Side-chain substitutions in an antibody Fv against a Tox-REase-7 domain protein

The starting design was an antibody Fv, a paired heavy and light variable domain, set against a Tox-REase-7 domain-containing protein from Tsukamurella spumae. All structures and binding verdicts here came from computed predictions, with nothing measured. Residues are numbered sequentially along each chain, without an antibody numbering scheme.

The target: MWLAASDLNPVMHSRSGRAGKTLAQIQRNNAAGLEGANWLARNQYPGAIVDKAKFEIPGLGGRRVDILTQNLTAIEVKTGETAYASVRDQVAKDAILNQGAVQGVRSVEWVFMKSVFTGKGGPDQALINALNAAGIPWKVI

The starting design: VH: QVQLQHSGGGLEQPGGSLRISCAASGFTVSEHHMSWVRQAPGKGLQWVSTIYKGGNMTHYADSVRGRFTVSRDTSKNMVYLQMNSLRVEDTALYYCVKQNVYTFFWGQGTLVTVSS VL: DIQMTQSPATLSVSPGETVTLSCRASQSILNVVAWYRHKAGQAPMILVSGFLKRASGAPARFSGSGYGTEFTLTITSLQSEDFAVYYCLQYLLSPYTFGQGTKVEVK

Predicted complex (target, then binder):
């Protein structure tokens, strides 16, 4: 049972709704992800664009990146445990961006952060293999 | 003008070593994925290895992993393939490839022959 | 590894016909596929790449299409120089892999 002011009725405590999950779960996940990207940009990438940079990949549609550095490195930030199956399309699009094929992005990196709520995080082995196959550097912090 | 000039091919015995080279002009090798692809006699093309743009990340075909090493020298704008513990099945015409999703550019290739 | 499977293995056709060659990937590669033509005694020629666009220098009669796992190369009004072997290639994730080829031969 969640003990905050809203945890006795998790659906009713929410500020917004998303189908299939409690509103609290959606809000915690979103806030943790954005907080992670903001923290990383503040601490390691002065002048980076957070959450706003979007690129059109010809024939494939758009890709919004979590961080775009001044050196045009796109950084994907993942919090919690991440399975390759859940991010296959992101890896494929980022493999294309990492080749320098789209103006405004020269390379891609992935950063995995532990969840502020579970203390768990990082890629499964299949995701490690796929990022390496795409030539995408990655780290866990 | 993009150019890839190969050198270093030749005849070796099984178990021997050879380094082949690709000199690039018209572009910077560290700004592209650079690959080695080979074609054995009577066979199709086979990917051998890639050194990824920017850093030193590499990947190898299973048939050459642990025996071949791809590298580059950005000051000379060169890509290398060090081939150790050569086997007869490594006999092929080796191509250096500049690639991204828009272009594939192949040099003329260099022949490596491995026989007793 | 991503396997690329071409069909048919051999296609017997007459000049002037329109032909379609197929390539299937063992997992989604979006549209990061290339096609090349290989004639005996010549270097391979890239026909389609760059998100299924016709490559610079490739004749206008060549076009590629597909997404995900299914891809085609179409040759309209087949010319004499088009009797050759055609290969597909995925270059999304290494190991970059090639199809086994489709031979197009004169009927």
């Amino acid at each position: 049972m969640w003990l905050a002011a809203s945890d006795l009725n998790p659906v009713m405590h929410s500020r917004s709704g998303r189908a299939g999950k409690t509103l609290a779960q959606i809000q915690r996940n979103n806030a943790a992800g954005l907080e992670g990207a903001n923290w990383l940009a503040r601490n390691q990438y002065p002048g980076a664009i957070v959450d706003k940079a979007k690129f059109e990949i010809p024939g494939l549609g758009g890709r919004r990146v979590d961080i775009l550095t001044q050196n045009l490195t796109a950084i994907e930030v993942k919090t919690g445990e991440t399975a390759y199956a859940s991010v296959r399309d992101q890896v494929a699009k980022d493999a294309i961006l990492n080749q320098g094929a789209v103006q405004g992005v020269r390379s891609v990196e992935w950063v995995f952060m532990k969840s502020v709520f579970t203390g768990k995080g990082g890629p499964d082995q299949a995701l490690i293999n796929a990022l390496n196959a795409a030539g995408i550097p990655w780290k866990v912090i | 003008q993009v150019q890839l000039q190969h050198s270093g091919g030749g005849l070796e015995q099984p178990g021997g070593s050879l380094r082949i080279s690709c000199a690039a002009s018209g572009f910077t090798v560290s700004e592209h994925h650079m690959s080695w692809v080979r074609q054995a006699p009577g066979k199709g093309l086979q990917w051998v290895s890639t050194i990824y743009k920017g850093g030193n990340m590499t990947h190898y075909a299973d048939s050459v992993r642990g025996r071949f090493t791809v590298s580059r020298d950005t000051s000379k704008n060169m890509v290398y393939l060090q081939m150790n513990s050569l086997r007869v099945e490594d006999t092929a015409l080796y191509y250096c490839v500049k690639q991204n999703v828009y272009t594939f550019f192949w040099g003329q290739g260099t022949l490596v022959t491995v026989s007793s | 590894d991503i396997q690329m499977t071409q069909s048919p293995a051999t296609l017997s056709v007459s000049p002037g016909e329109t032909v379609t060659l197929s390539c299937r990937a063992s997992q989604s590669i979006l549209n990061v596929v290339a096609w090349y033509r290989h004639k005996a005694g010549q270097a391979p020629m890239i026909l389609v790449s760059g998100f299924l666009k016709r490559a610079s220098g490739a004749p206008a009669r060549f076009s590629g299409s597909g997404y995900g796992t299914e891809f085609t190369l179409t040759i309209t009004s087949l010319q004499s120089e088009d009797f050759a072997v055609y290969y597909c290639l995925q270059y999304l994730l290494s190991p970059y892999t090639f199809g086994q080829g489709t031979k197009v031969e004169v009927k």

The Fv sat across two target helices and their neighbouring loops. In the middle, heavy Val101 and Tyr102 of CDR-H3 met the stretch from target Ile96 to Ala101. On one side, CDR-H2 and CDR-L3 converged on the helix end around target Ala133, while heavy Lys53 reached the backbone of target Arg106. On the other, light Leu30 and Phe51 covered a hydrophobic patch that included target Ile57, Leu60, Ala92 and Ile96. Each variant was built on the best design so far, the incumbent, and compared with it.

1. The thing to know about heavy V101F is that it greatly strengthened the predicted interaction. Valine had rested against target Ile96 and Ala101, with a backbone hydrogen bond to target Gln99. Phenylalanine kept both contacts, bonded backbone to backbone with Gln99 and also lay against it. Light Tyr91 gained a backbone hydrogen bond to the same glutamine, and light Phe51 traded target Leu60 for Ala101. The larger ring probably filled space that valine had left open. This variant became the incumbent.

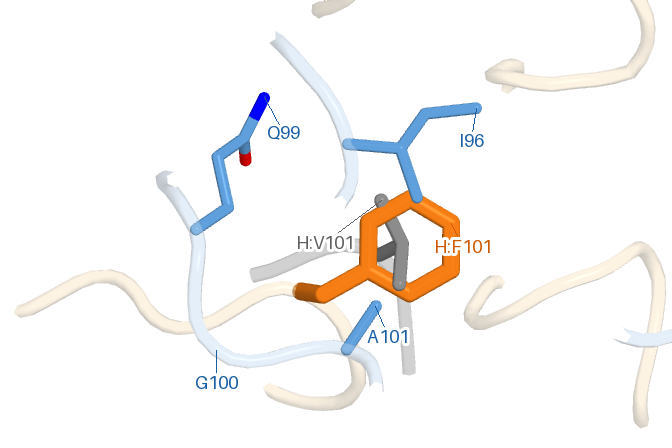
Heavy V101F, with the old side chain in gray, the new one in orange, and target Ile96, Gln99, Gly100 and Ala101 in blue. Here and below, any dashes link polar atoms that lie close in one sampled model; the text counts only contacts that most of the models share.

2. Heavy F101Q was expected to weaken binding severely. Where the ring had engaged target Ile96, Gln99 and Ala101, the model could no longer place the glutamine variant reliably, so its contacts are unknown. Both valine and phenylalanine had been accommodated here, which suggests that a polar amide suited this largely nonpolar spot poorly. Phe101 stayed.

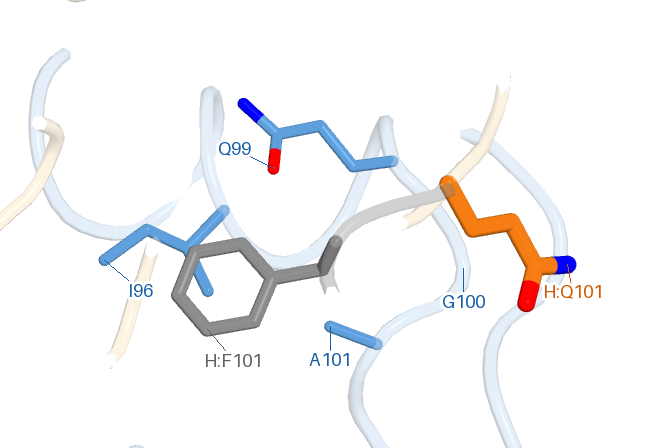
Heavy F101Q, shown with target Ile96, Gln99, Gly100 and Ala101.

3. The binder was next changed by heavy G54F, and what followed for predicted binding was enhancement. Glycine, lacking a side chain, had made no consistent contact from this CDR-H2 position. Phenylalanine reached target Arg106 and Ser107, where a loop runs into a strand. Aromatic rings can lie well along an arginine side chain, and the added surface plausibly explained the gain. The substitution was carried forward.

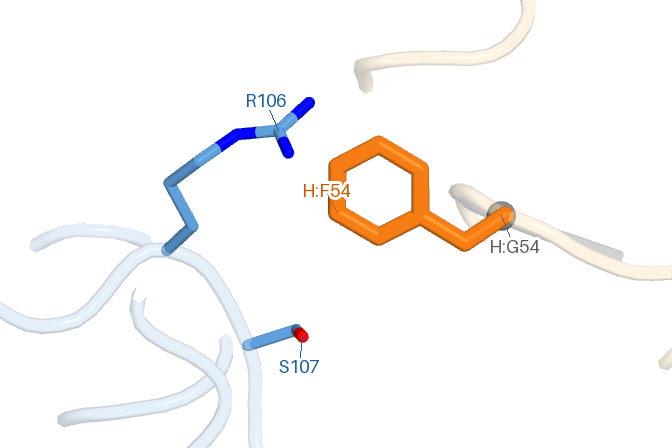
Heavy G54F, shown with target Arg106 and Ser107.

4. Following heavy N100Q, modelled binding was sharply reduced. The asparagine in CDR-H3 had only grazed target Gln99, and glutamine held no lasting contact. Elsewhere, heavy Tyr52 and light Tyr96 picked up hydrogen bonds, but heavy Gln99 lost its bond to target Gln99, heavy Tyr102 lost its bond to target Ala101, and heavy Lys53 left target Ser107. One extra methylene may have been enough to disturb the loop. The incumbent stood.

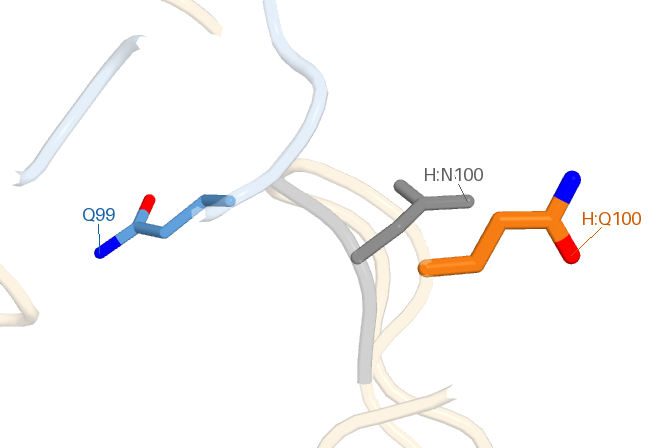
Heavy N100Q, shown with target Gln99.

5. The flag on heavy Y102V was a large predicted loss of affinity. Tyrosine had leaned on target Ala101 and hydrogen-bonded to its backbone, whereas valine did neither. A short, branched side chain apparently could not span the distance to that loop, though this variant could not separate the value of the ring from that of the hydroxyl. Tyr102 was kept.

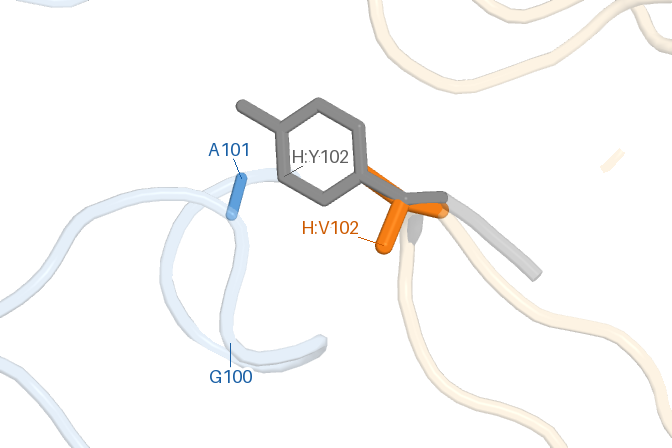
Heavy Y102V, shown with target Gly100 and Ala101.

6. What mattered about light Y96P was that it greatly weakened the predicted interaction. This CDR-L3 tyrosine had merely brushed target Gln99, yet the proline variant gave no trustworthy arrangement of the complex. So faint a contact did not explain the result. Proline removes the aromatic ring and restricts the backbone, so the loop's shape or its fit against the heavy chain may have suffered. The variant was dropped.

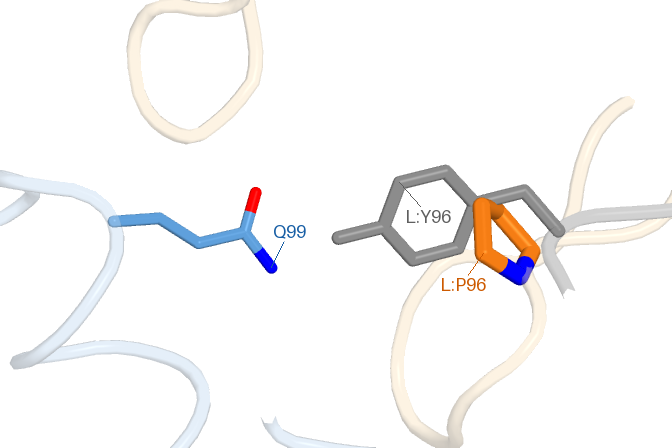
Light Y96P, laid onto the earlier design's pose and shown with target Gln99.

7. Light Y91I was expected to impair binding badly. Tyrosine, in CDR-L3, had both rested against target Gln99 and hydrogen-bonded to it through its own backbone. Isoleucine preserved the bond but lost the close fit. A flat ring may have supported the glutamine, or the surrounding binder loops, in a way that a branched aliphatic group could not. The incumbent was unchanged.

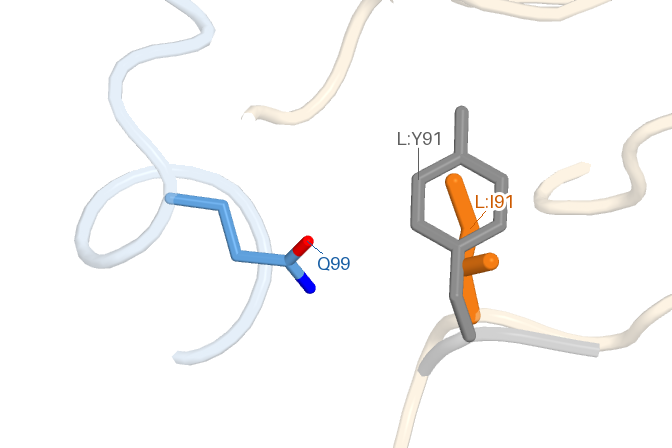
Light Y91I, shown with target Gln99.

8. Light L30Y changed CDR-L1, and the predicted consequence was better binding. In the incumbent, leucine had touched only target Leu60. Tyrosine kept that contact, extended to Asp89 and Ala92 on the target helix, and hydrogen-bonded to Asp89. Nearby, light Asn31 gained a bond to the backbone of target Pro58, and light Tyr67 moved from target Leu60 to Gly59, bonding to its backbone. A ring with a polar tip seemed well matched to a hydrophobic patch edged by an acid. This became the new incumbent.

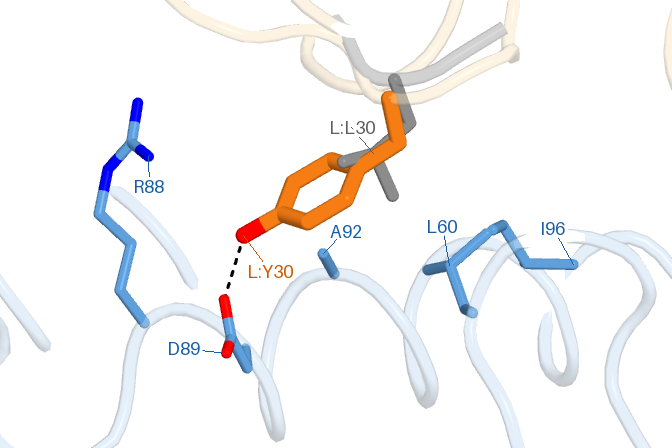
Light L30Y, shown with target Leu60, Arg88, Asp89, Ala92 and Ile96.

9. After heavy Y52D, computed binding fell steeply. The CDR-H2 tyrosine had hydrogen-bonded to the backbone of target Ala133 and covered Ala134 and Gly135. With aspartate, the prediction settled on no dependable binding mode. The carbonyls at the end of a helix favor hydrogen-bond donors, so a short, negatively charged side chain was probably a poor partner, besides giving up the ring. Tyr52 remained.

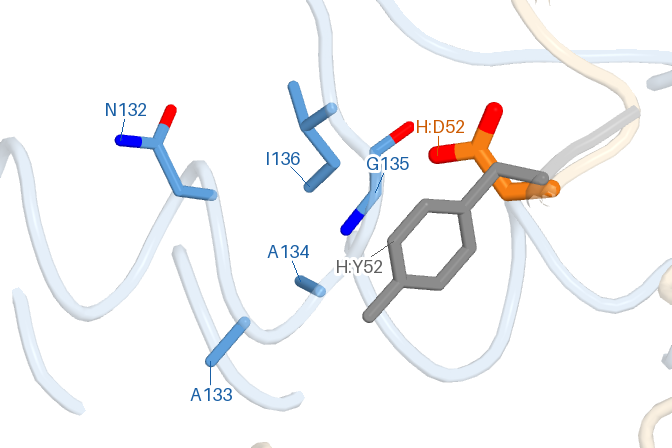
Heavy Y52D, laid onto the earlier design's pose and shown with target Asn132, Ala133, Ala134, Gly135 and Ile136.

10. Light Y91F was flagged as making little difference to predicted affinity. Phenylalanine retained tyrosine's backbone hydrogen bond to target Gln99 and lay against that residue, although heavy Phe101 lost its own backbone bond there. Set beside the isoleucine variant, this suggested that the aromatic ring mattered and the hydroxyl was dispensable. The incumbent kept its tyrosine.

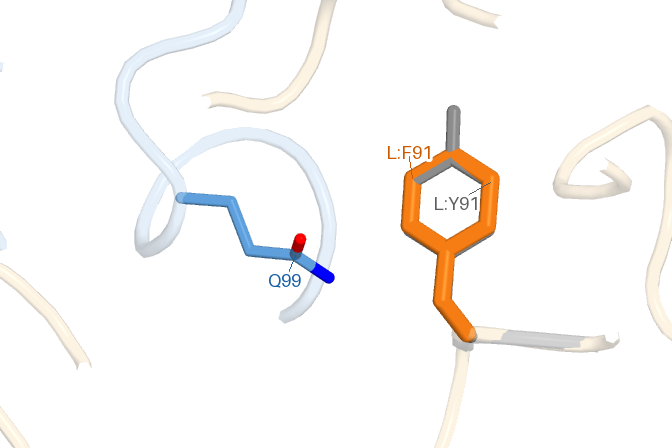
Light Y91F, shown with target Gln99.

11. The point about light L93F was that it left the predicted interaction about where it was. Leucine in CDR-L3 had sat against target Ala133 and Ala134, and phenylalanine added target Val91 and Ala130. The wider footprint brought no clear benefit, perhaps because leucine already covered the useful part of this surface. Leu93 stayed.

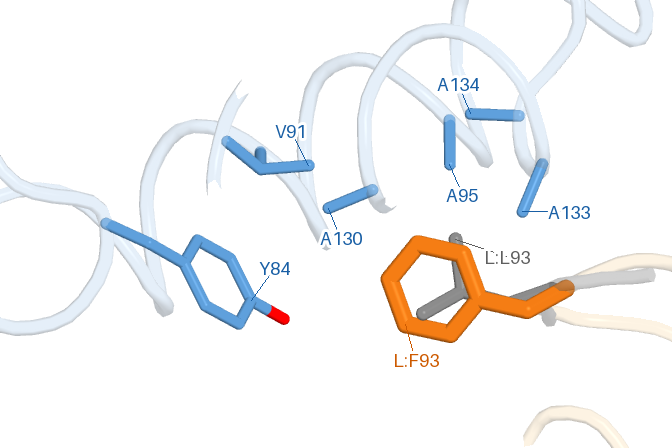
Light L93F, shown with target Tyr84, Val91, Ala95, Ala130, Ala133 and Ala134.

12. Light N31L was expected to leave binding much as it was. Asparagine's hydrogen bond to the backbone of target Pro58 gave way to a glancing leucine contact with Pro58 and Gly59. Light Leu92 gained contact with target Ile96 and light Ser94 with target Ala133, while heavy Phe101 lost its backbone bond to target Gln99. These shifts may have cancelled, or the asparagine's bond may have been worth little. The substitution was not adopted.

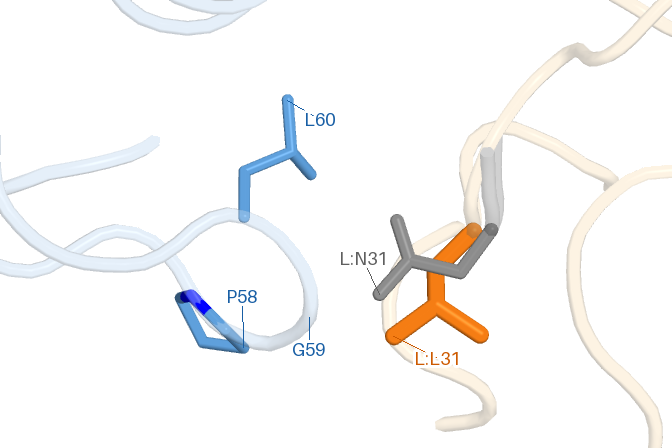
Light N31L, shown with target Pro58, Gly59 and Leu60.

13. The binder was then altered by heavy N100F, and what followed in the prediction was impairment. Asparagine's faint touch on target Gln99 disappeared, and the ring found no stable partner on the target. Light Leu92 gained target Ile96, but heavy Tyr102 and light Phe51 both lost hold of target Ala101. The penalty was milder than with glutamine, yet both larger residues cost Tyr102 its hydrogen bond, suggesting that the compact asparagine helped position CDR-H3. It was retained.

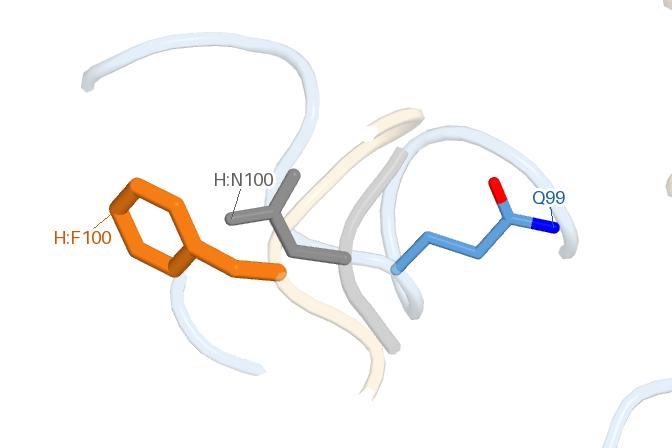
Heavy N100F, shown with target Gln99.

14. Following heavy M57H, predicted binding was essentially unaltered. Methionine in CDR-H2 had stretched across target Asn132, Gly135, Ile136 and Pro137. Histidine kept only Pro137, while heavy Tyr52 gained a hydrogen bond to the backbone of target Asn132. That bond may have compensated, or methionine's broad contact may have contributed less than it appeared to. The incumbent held.

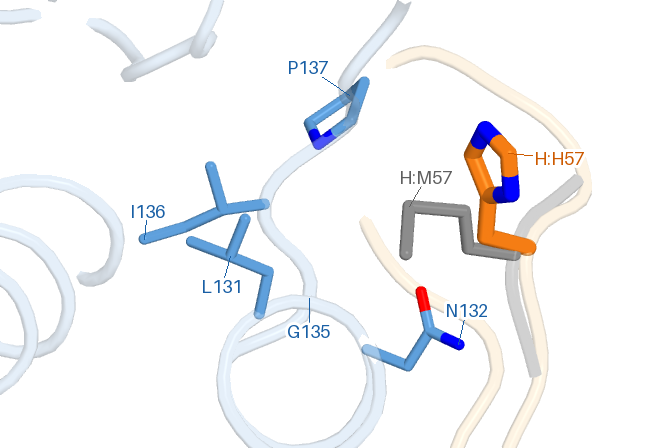
Heavy M57H, shown with target Leu131, Asn132, Gly135, Ile136 and Pro137.

The best design overall was therefore variant 8, carrying heavy V101F, heavy G54F and light L30Y. It was predicted to bind far better than the start, and its interface was modelled with confidence.

The final design: VH: QVQLQHSGGGLEQPGGSLRISCAASGFTVSEHHMSWVRQAPGKGLQWVSTIYKFGNMTHYADSVRGRFTVSRDTSKNMVYLQMNSLRVEDTALYYCVKQNFYTFFWGQGTLVTVSS VL: DIQMTQSPATLSVSPGETVTLSCRASQSIYNVVAWYRHKAGQAPMILVSGFLKRASGAPARFSGSGYGTEFTLTITSLQSEDFAVYYCLQYLLSPYTFGQGTKVEVK

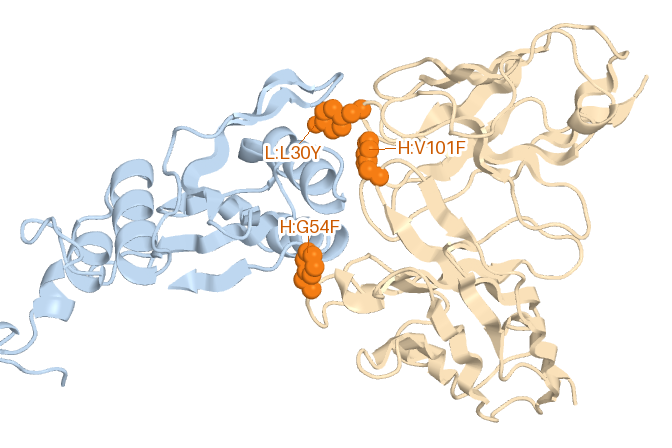
The whole final complex, with the target in pale blue, the binder in pale orange and the side chains that differ from the start as orange spheres.

What the predictions favored against this target was aromatic side chains in particular places. At the centre, around target Ile96, Gln99 and Ala101, they preferred phenylalanine at heavy 101, tyrosine at heavy 102, and either ring at light 91. On the flanks, they favored heavy Tyr52 at the helix end near target Ala133, heavy Phe54 against target Arg106 and Ser107, and light Tyr30 bridging target Leu60 and Asp89. Light 31, light 93 and heavy 57 each tolerated the one alternative tried, without gain.

The predictions argued against a polar amide at heavy 101, an acid at heavy 52, and branched aliphatic replacements at heavy 102 or light 91. They also disfavored enlarging heavy Asn100 or putting proline in place of light Tyr96, two residues that hardly met the target but may have held the binding loops in shape.